# Side-chain edits in a minibinder against an Anaerolineae cupin

The target, a cupin type-2 domain-containing protein from Anaerolineae: MKESEVMIKTETVRVRIMSLEPRETADWHYHTEVTDDIFCLTGTIMVRMKEPDEAVELTPGKRCRIKPRRTHQLENPDEETATYLLIQGVGKYDFNVAGI

The starting design, an 80-residue minibinder: SAKEEAEESIENAKKLLRKLKEFPGITLLKALGIIAVYPEAAHPAKDKSPKAVEVRKEERKFLAEEAGEKNWDELMKKIN

Here is the predicted structure of the unmutated complex.
């Protein structure tokens, strides 16, 4: 997953435009403090989450909220670049790759 | 100050709105619903400090006016 633009950055909140290349599967990971709010802007994004196992398909205008410490993965299942808005807060950002 | 923080937050909401309008699959109502998440992320409702209360009040007033709604509660009915 690639950061296309940083819209807002404060000490505790980040708002970014992100992209996934065609057929890209991102790492399973979690954050210890921030909540992720994911909004699909173009294309399609599959969001997979653990404990419990859950999968949500996002098309433009659809959203998904992921609590701190919930392991998740984003995937672009299609042959076109997908873009999404990511709001992360409140708290300190970290990125913890999870063993699955 | 609360006034300065509210003004900064409203400027950020305007930046997000202009950006989201570039995406043809995103209607105005959906864009406003997306932007409404930013103030809650920045100043969560559980934060009862006087500064946070005032900032949220001004942010919500701006978003309701931008949507053409009477107040925040009416806007939330449409985006939830």
């Amino acid at each position: 997953m690639k950061e296309s633009e940083v819209m807002i950055k404060t000490e505790t909140v980040r708002v970014r435009i992100m992209s996934l290349e065609p057929r890209e599967t991102a790492d399973w990971h979690y954050h210890t403090e921030v909540t992720d709010d994911i909004f699909c802007l173009t294309g399609t994004i599959m969001v997979r989450m653990k404990e419990p196992d859950e999968a949500v398909e996002l098309t433009p205008g659809k959203r998904c909220r992921i609590k701190p410490r919930r392991t998740h993965q984003l995937e672009n299942p299609d042959e076109e670049t997908a873009t999404y808005l990511l709001i992360q807060g409140v708290g300190k950002y970290d990125f913890n790759v999870a063993g699955i | 100050s609360a006034k300065e923080e509210a003004e900064e937050s409203i400027e950020n909401a305007k930046k997000l709105l202009r950006k989201l309008k570039e995406f043809p699959g995103i209607t105005l109502l959906k864009a406003l619903g997306i932007i409404a998440v930013y103030p809650e992320a920045a100043h969560p409702a559980k934060d009862k400090s006087p500064k946070a209360v005032e900032v949220r009040k001004e942010e919500r007033k701006f978003l309701a006016e931008e949507a053409g709604e009477k107040n925040w509660d009416e806007l939330m009915k449409k985006i939830n």

The site lies mainly on target strands, where Met7, Ile8, Val15, Phe39, Leu41 and Ile87 offer a hydrophobic surface, with charged Glu5, Asp37 and Arg65 alongside. The binder meets it with helix 1, helix 2 and adjoining loops.

All structures and binding outcomes here are computed, not measured. Each variant is built on the running best, initially the starting design, and its edits carry forward only if it takes that place.

## 1. Positions 30, 34 and 41

Consider Lys30Tyr, Ile34Tyr and Ala41Asn, all in helix 2. Together they are predicted to hurt binding severely. Beforehand, Ile34 rests on target Phe39, while Lys30 grazes target Gly61 and Ala41 skims target Val13, Ile87 and Val90. The variant cannot be placed reliably. Extra bulk or polarity against this largely nonpolar surface may be responsible, though no edit is isolated.

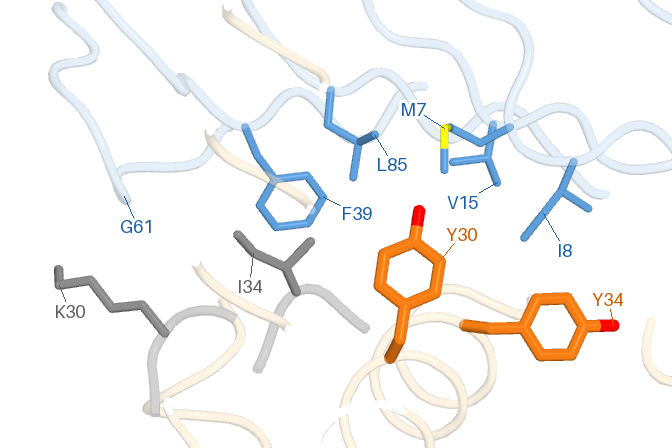
Ile34Tyr and Lys30Tyr overlaid on the earlier pose near target Phe39 and Gly61, with old side chains gray, new ones orange and target residues blue. Throughout, dashed lines are the polar contacts of just the one model drawn; the description keeps to bonds found in a majority of the models.

## 2. Positions 20 and 33

Predicted binding strength for the Leu20Tyr, Gly33Asn variant is far lower than for the running best. Leu20 in helix 1 originally brushes target Leu41, and Gly33 in helix 2 brushes target Arg63. Both replacements are larger and no credible binding mode emerges, so one or both sites may lack room.

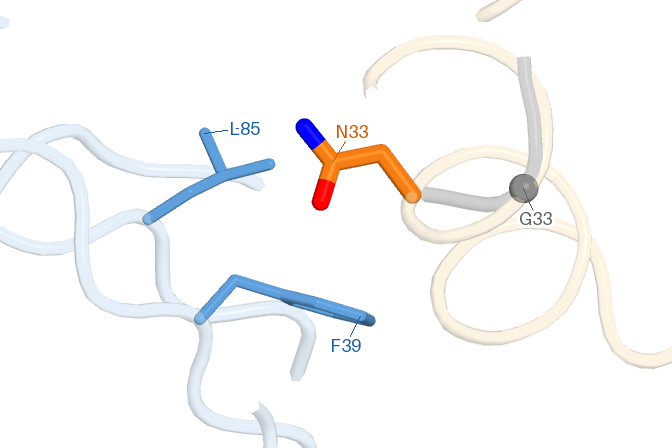
Gly33Asn overlaid on the earlier pose, with target Phe39 and Leu85.

## 3. Positions 30 and 38

The binder with Lys30Asp and Tyr38Phe is a predicted hit comparable to the running best. In helix 2, Asp30 sits closer against target Gly61 than lysine does. Phe38 covers target Ile8, Val13 and Val15 just as tyrosine does, suggesting that the ring suffices on this nonpolar patch.

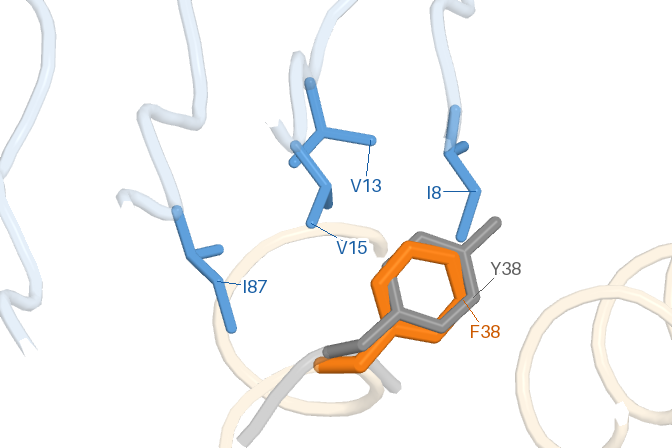
Tyr38Phe beside target Ile8, Val13 and Val15.

## 4. Positions 38, 39 and 50

If we introduce Tyr38Phe, Pro39Phe and Pro50Ala, we see much tighter predicted binding, and this variant becomes the running best. Phe38 keeps the same partners, and neither position 39 (helix 2) nor 50 (helix 3) steadily touches the target before or after. Binder Leu16 trades target Met7 for Leu85, while binder Ile26 and Pro44 lose target Pro60 and Val90, respectively.

These contacts do not explain the gain. Proline lacks the amide hydrogen that helices use for hydrogen bonding, so replacing it may steady the binder, but the edits share the credit.

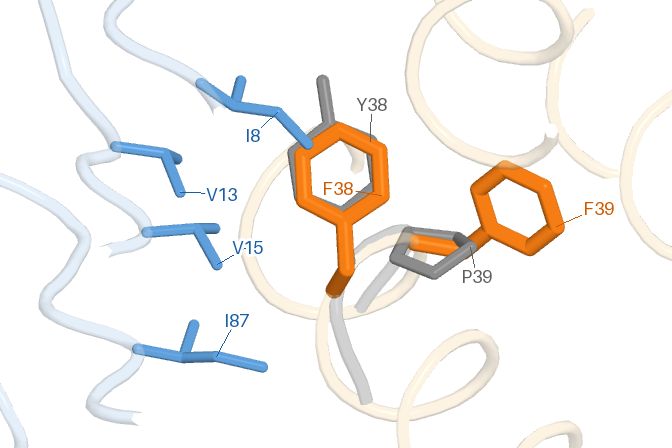
Tyr38Phe and Pro39Phe, with target Ile8, Val13, Val15 and Ile87.

## 5. Positions 15 and 26

Consider Lys15Ile and Ile26Leu. They leave predicted binding essentially unchanged. In helix 1, Lys15 lies against target Met7 and hydrogen-bonds to its backbone, whereas isoleucine only grazes it. In the loop, Leu26 exchanges firm contact with target Leu41 for light touches around it. Neither original contact appears essential.

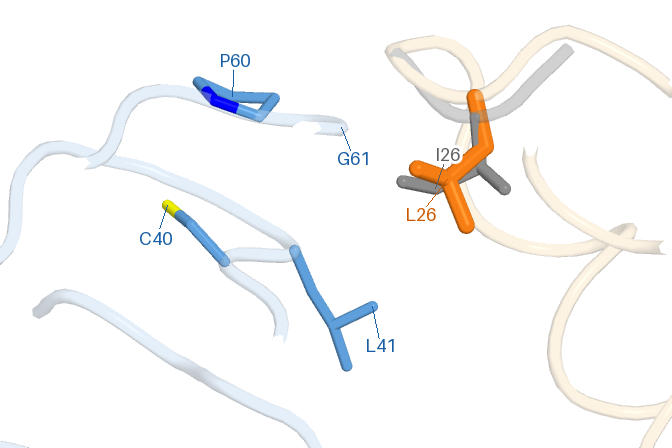
Ile26Leu near target Cys40, Leu41, Pro60 and Gly61.

## 6. Positions 20, 23 and 42

Predicted binding strength for the Leu20Val, Phe23Tyr, Ala42Leu variant seems level with the running best. Position 20 shifts its light touch from target Leu41 to Leu85, and Tyr23 keeps the loop's ring on target Leu41 and Thr42. In helix 2, Leu42 settles against target Thr10 and Val13, where alanine only skims Val13, and Ile34 gains target Leu85. The added contact brings no evident benefit.

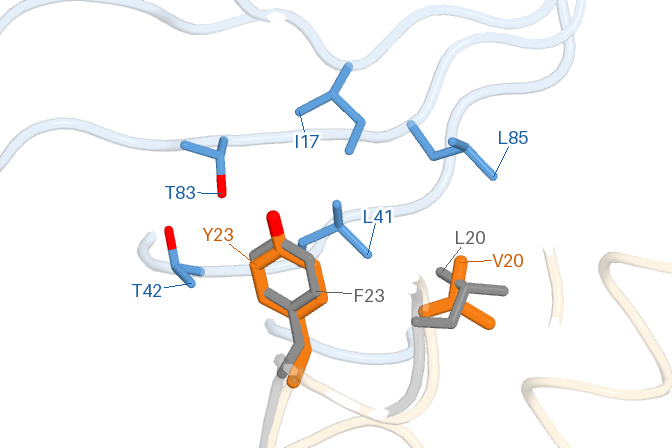
Phe23Tyr and Leu20Val near target Leu41, Thr42 and Leu85.

## 7. Positions 23, 38 and 42

The binder with Phe23Trp, Phe38Trp and Ala42Gly is predicted to be a far weaker hit than the running best. The original rings cover target Leu41 and Thr42 (from 23) and Ile8, Val13 and Val15 (from 38), while Ala42 grazes target Val13. The variant has no dependable placement. Tryptophan may crowd either patch, or glycine may loosen helix 2.

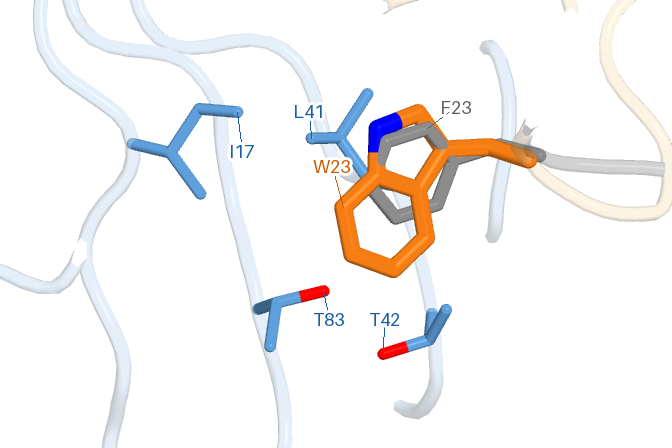
Phe23Trp overlaid on the earlier pose, with target Ile17, Leu41 and Thr42.

## 8. Positions 30 and 68

If we introduce Lys30Asp and Gly68Lys, we see tighter predicted binding, and the variant becomes the running best. Position 30 stays against target Gly61, and position 68 in helix 3 makes no lasting target contact either way. Binder Leu16 regains target Met7 but loses Val15 and Leu85, and binder Pro44 regains target Val90.

Aspartate may suit the nearby target Lys62 and Arg63, and lysine favors a helix more than glycine does. Since Lys30Asp brings no clear gain in variant 3, the cause remains uncertain.

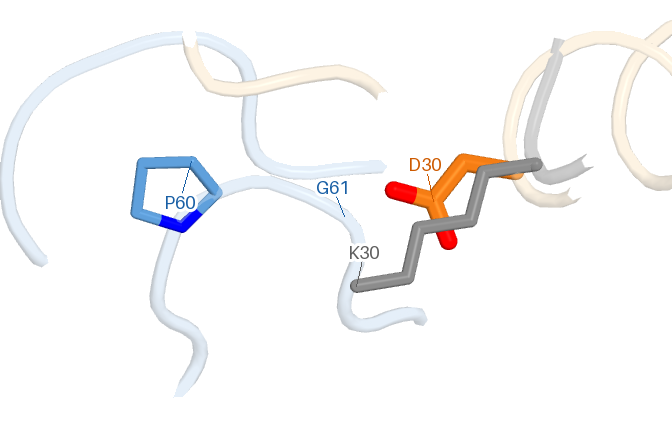
Lys30Asp beside target Pro60 and Gly61.

## 9. Positions 41 and 42

Consider Ala41Val and Ala42Ser, in helix 2. They make little difference to predicted binding. Val41 extends alanine's contact with target Val13 to Ile87 and Gly89. Ser42, however, loses the backbone hydrogen bond to target Thr12, and binder Pro44 leaves target Val90. Gains and losses may cancel.

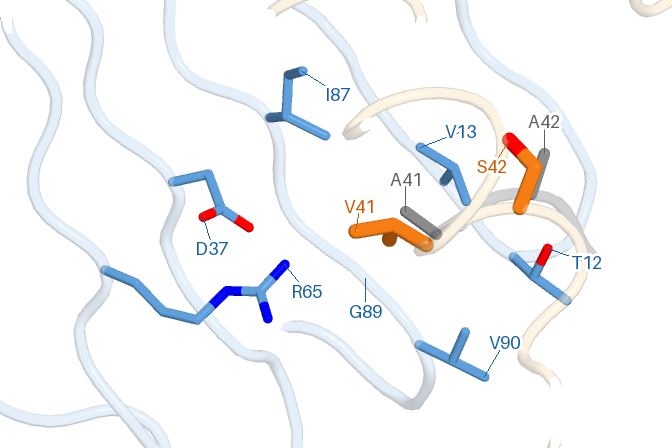
Ala41Val and Ala42Ser near target Thr12, Val13, Ile87 and Gly89.

## 10. Positions 15 and 40

Predicted binding strength for the Lys15Tyr, Glu40Gln variant seems level with the running best. Tyr15 swaps the hydrogen bond to the backbone of target Met7 for one to target Glu5, and lies along Met7 and Ile8. In helix 2, neutral Gln40 gives up glutamate's salt bridge to target Arg65. That bridge is either dispensable or compensated here.

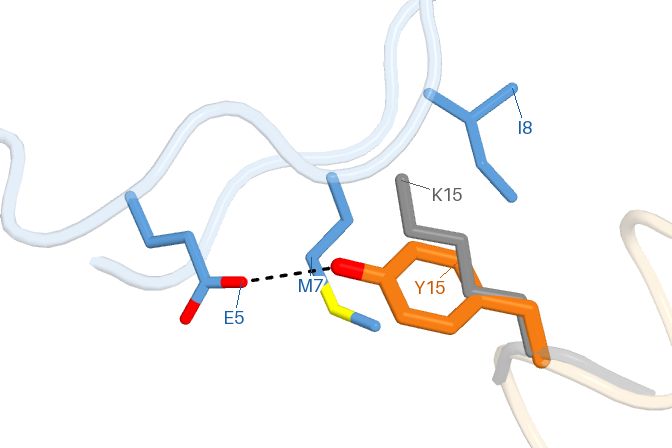
Lys15Tyr beside target Glu5, Met7 and Ile8.

## 11. Positions 16 and 26

The binder with Leu16Gln and Ile26Met is predicted to be a far weaker hit than the running best. Leu16 in helix 1 covers target Met7 and Ile8, but Gln16 hardly reaches Met7. Met26 leaves target Leu41 and Pro60 to graze Phe39 and Leu85.

The binder shifts: its Asn12 and Lys15 lose their hold on the target, and a new salt bridge from Asp30 to target Arg63 does not compensate. A polar amide on a hydrophobic patch plausibly frees helix 1, although methionine may contribute.

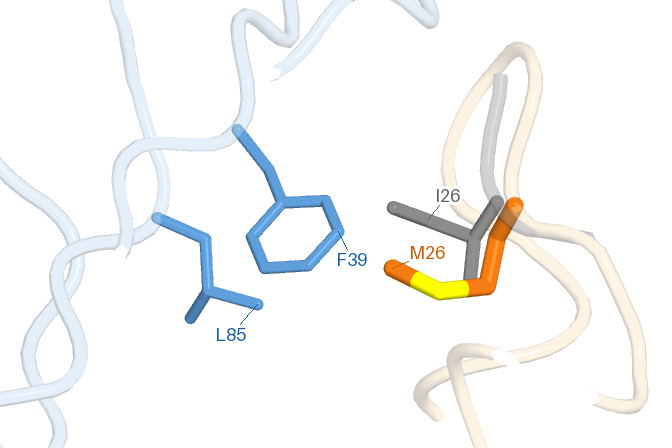
Ile26Met near target Phe39 and Leu85, with the old binder overlaid on the new pose.

## 12. Positions 23, 30 and 34

If we introduce Phe23Tyr, Asp30Glu and Ile34Val, we see steady predicted binding. Tyr23 again preserves the ring's contacts, and the longer Glu30 adds a salt bridge to target Lys62. The shorter Val34 keeps target Phe39 but loses Leu85, which binder Leu16 picks up. These conservative changes seem to redistribute contact without improving it.

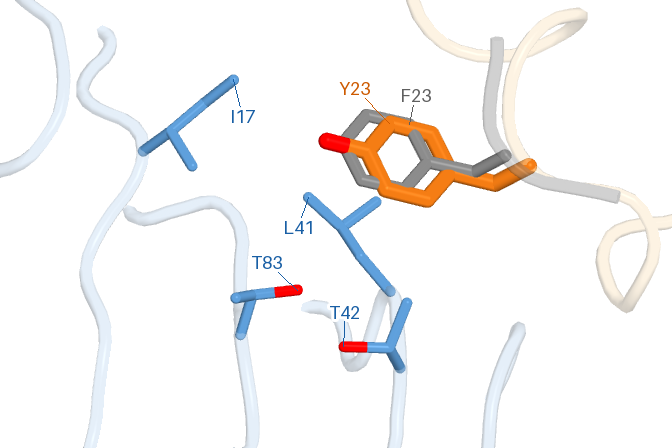
Phe23Tyr beside target Ile17, Leu41, Thr42 and Thr83.

## 13. Positions 37 and 40

Consider Val37Arg and Glu40Lys, in helix 2. They are predicted to hurt binding. Binder Val37 nestles against target Asp37, Phe39 and Ile87. Arginine forms a salt bridge with that aspartate, but loses Ile87 and approaches the like-charged target Arg65. Lys40 forfeits the bridge to Arg65. Since variant 10 tolerates losing that bridge, charge repulsion or poorer hydrophobic fit is the likelier cause.

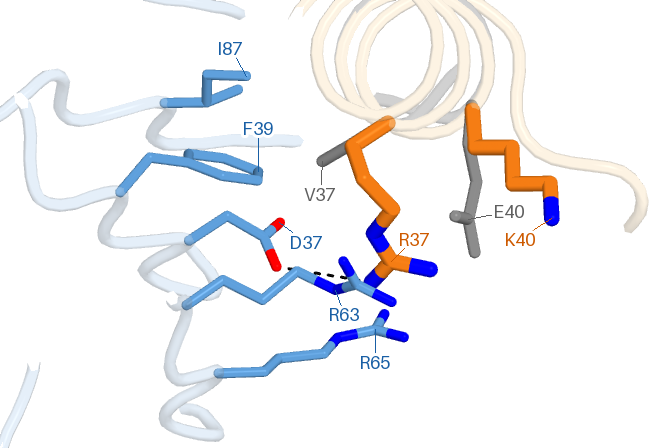
Val37Arg and Glu40Lys near target Asp37, Phe39, Arg65 and Ile87.

## 14. Positions 26 and 38

Predicted binding strength for the Ile26Val, Phe38Trp variant seems level with the running best. The smaller Val26 keeps target Leu41 but loses Pro60, and Trp38 keeps target Ile8 and Val13 but loses Val15. Tryptophan can therefore fit here, which shifts suspicion in variant 7 toward Phe23Trp, Ala42Gly or the combination.

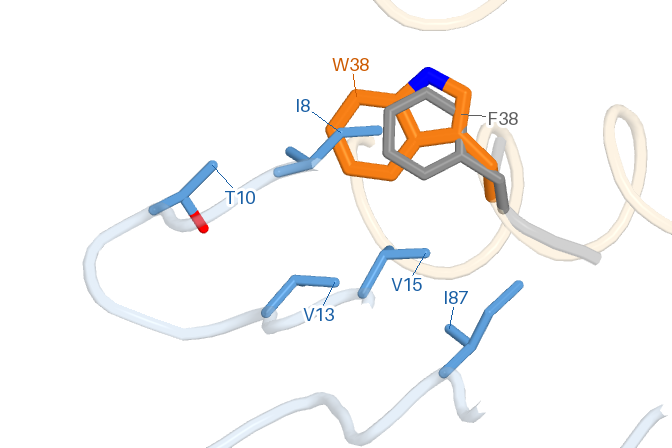
Phe38Trp near target Ile8, Thr10, Val13 and Val15.

## 15. Positions 12 and 15

The binder with Asn12Trp and Lys15Ile is a predicted hit comparable to the running best. Trp12 rests on target Ile8, as asparagine does, and Ile15 again gives up the hydrogen bond to target Met7. This stretch of helix 1 appears to accept hydrophobic bulk without profiting from it.

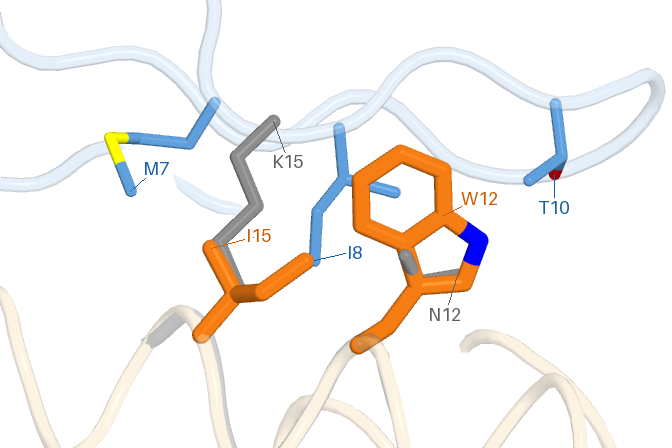
Asn12Trp and Lys15Ile near target Met7, Ile8 and Thr10.

## 16. Positions 19, 30 and 37

If we introduce Lys19His, Asp30Ile and Val37Ile, we see much looser predicted binding. Beforehand, Lys19 in helix 1 pairs with target Glu5 and lies on Met7, Asp30 meets target Gly61, and Val37 sits against target Phe39 and its neighbors. The variant's placement is too uncertain to read. Shorter, mostly neutral histidine probably cannot keep the salt bridge, but either isoleucine could also fit poorly.

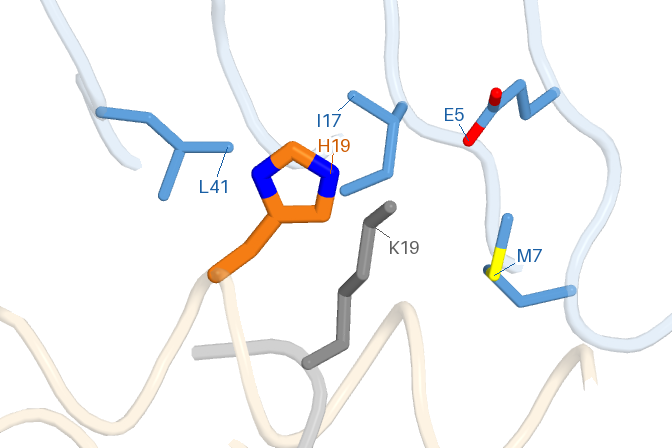
Lys19His overlaid on the earlier pose, with target Glu5, Met7 and Ile17.

## 17. Positions 28, 30 and 38

Consider Leu28Phe, Asp30Lys and Phe38Tyr, all in helix 2. They are predicted to hurt binding. Position 28 has no lasting target contact either way, positions 30 and 38 keep their partners, and binder Leu16 gains target Val15, so the contacts offer no explanation. Phe28 may disturb the fold, or the restored lysine or hydroxyl may carry a cost.

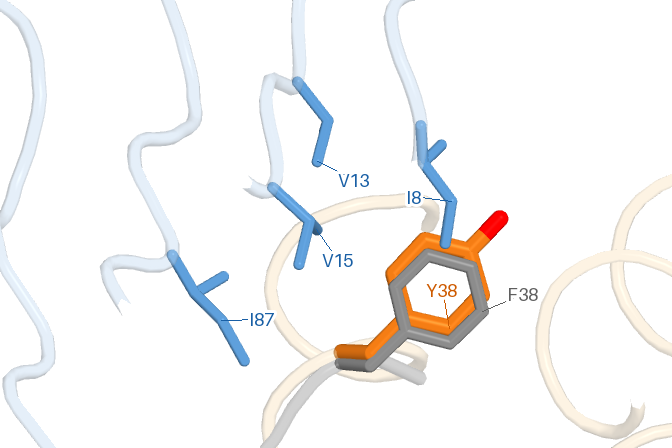
Phe38Tyr beside target Ile8, Val13, Val15 and Ile87.

## The resulting design and what the target favors

Variant 8 is the best overall, with a confidently modelled interface and far stronger predicted binding than the starting design. It carries Lys30Asp, Tyr38Phe, Pro39Phe, Pro50Ala and Gly68Lys.

Its sequence: SAKEEAEESIENAKKLLRKLKEFPGITLLDALGIIAVFFEAAHPAKDKSAKAVEVRKEERKFLAEEAKEKNWDELMKKIN

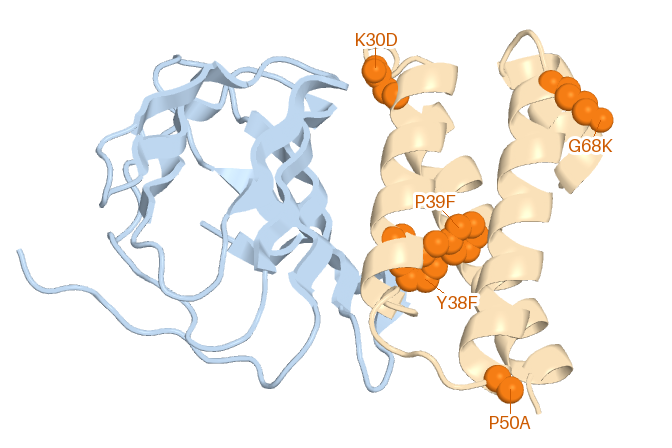
The whole final complex, with the target pale blue, the binder pale orange and side chains that differ from the start as orange spheres.

The predictions favor a hydrophobic center on the binder: leucine at 16 for target Met7 and Ile8, isoleucine or valine at 34 and valine at 37 for target Phe39, and an aromatic ring at 38 for target Ile8, Val13 and Val15. In the loop, phenylalanine or tyrosine at 23 and a branched aliphatic residue at 26 suit target Leu41.

Around this center, they favor keeping binder Lys19 opposite target Glu5, an acid at 30, and an acidic or neutral residue at 40, facing target Arg65. Binder positions 12, 15 and 42 accept some variety, but extra contact there brings no predicted gain. Both improvements include replacing proline or glycine in helices, at positions without steady target contact, suggesting that the binder's own fold matters.

Although the edits are never tested singly, the predictions argue against polar residues at binder position 16, positive charge near target Arg65, and large increases in size at binder positions 20, 23, 33 and 34.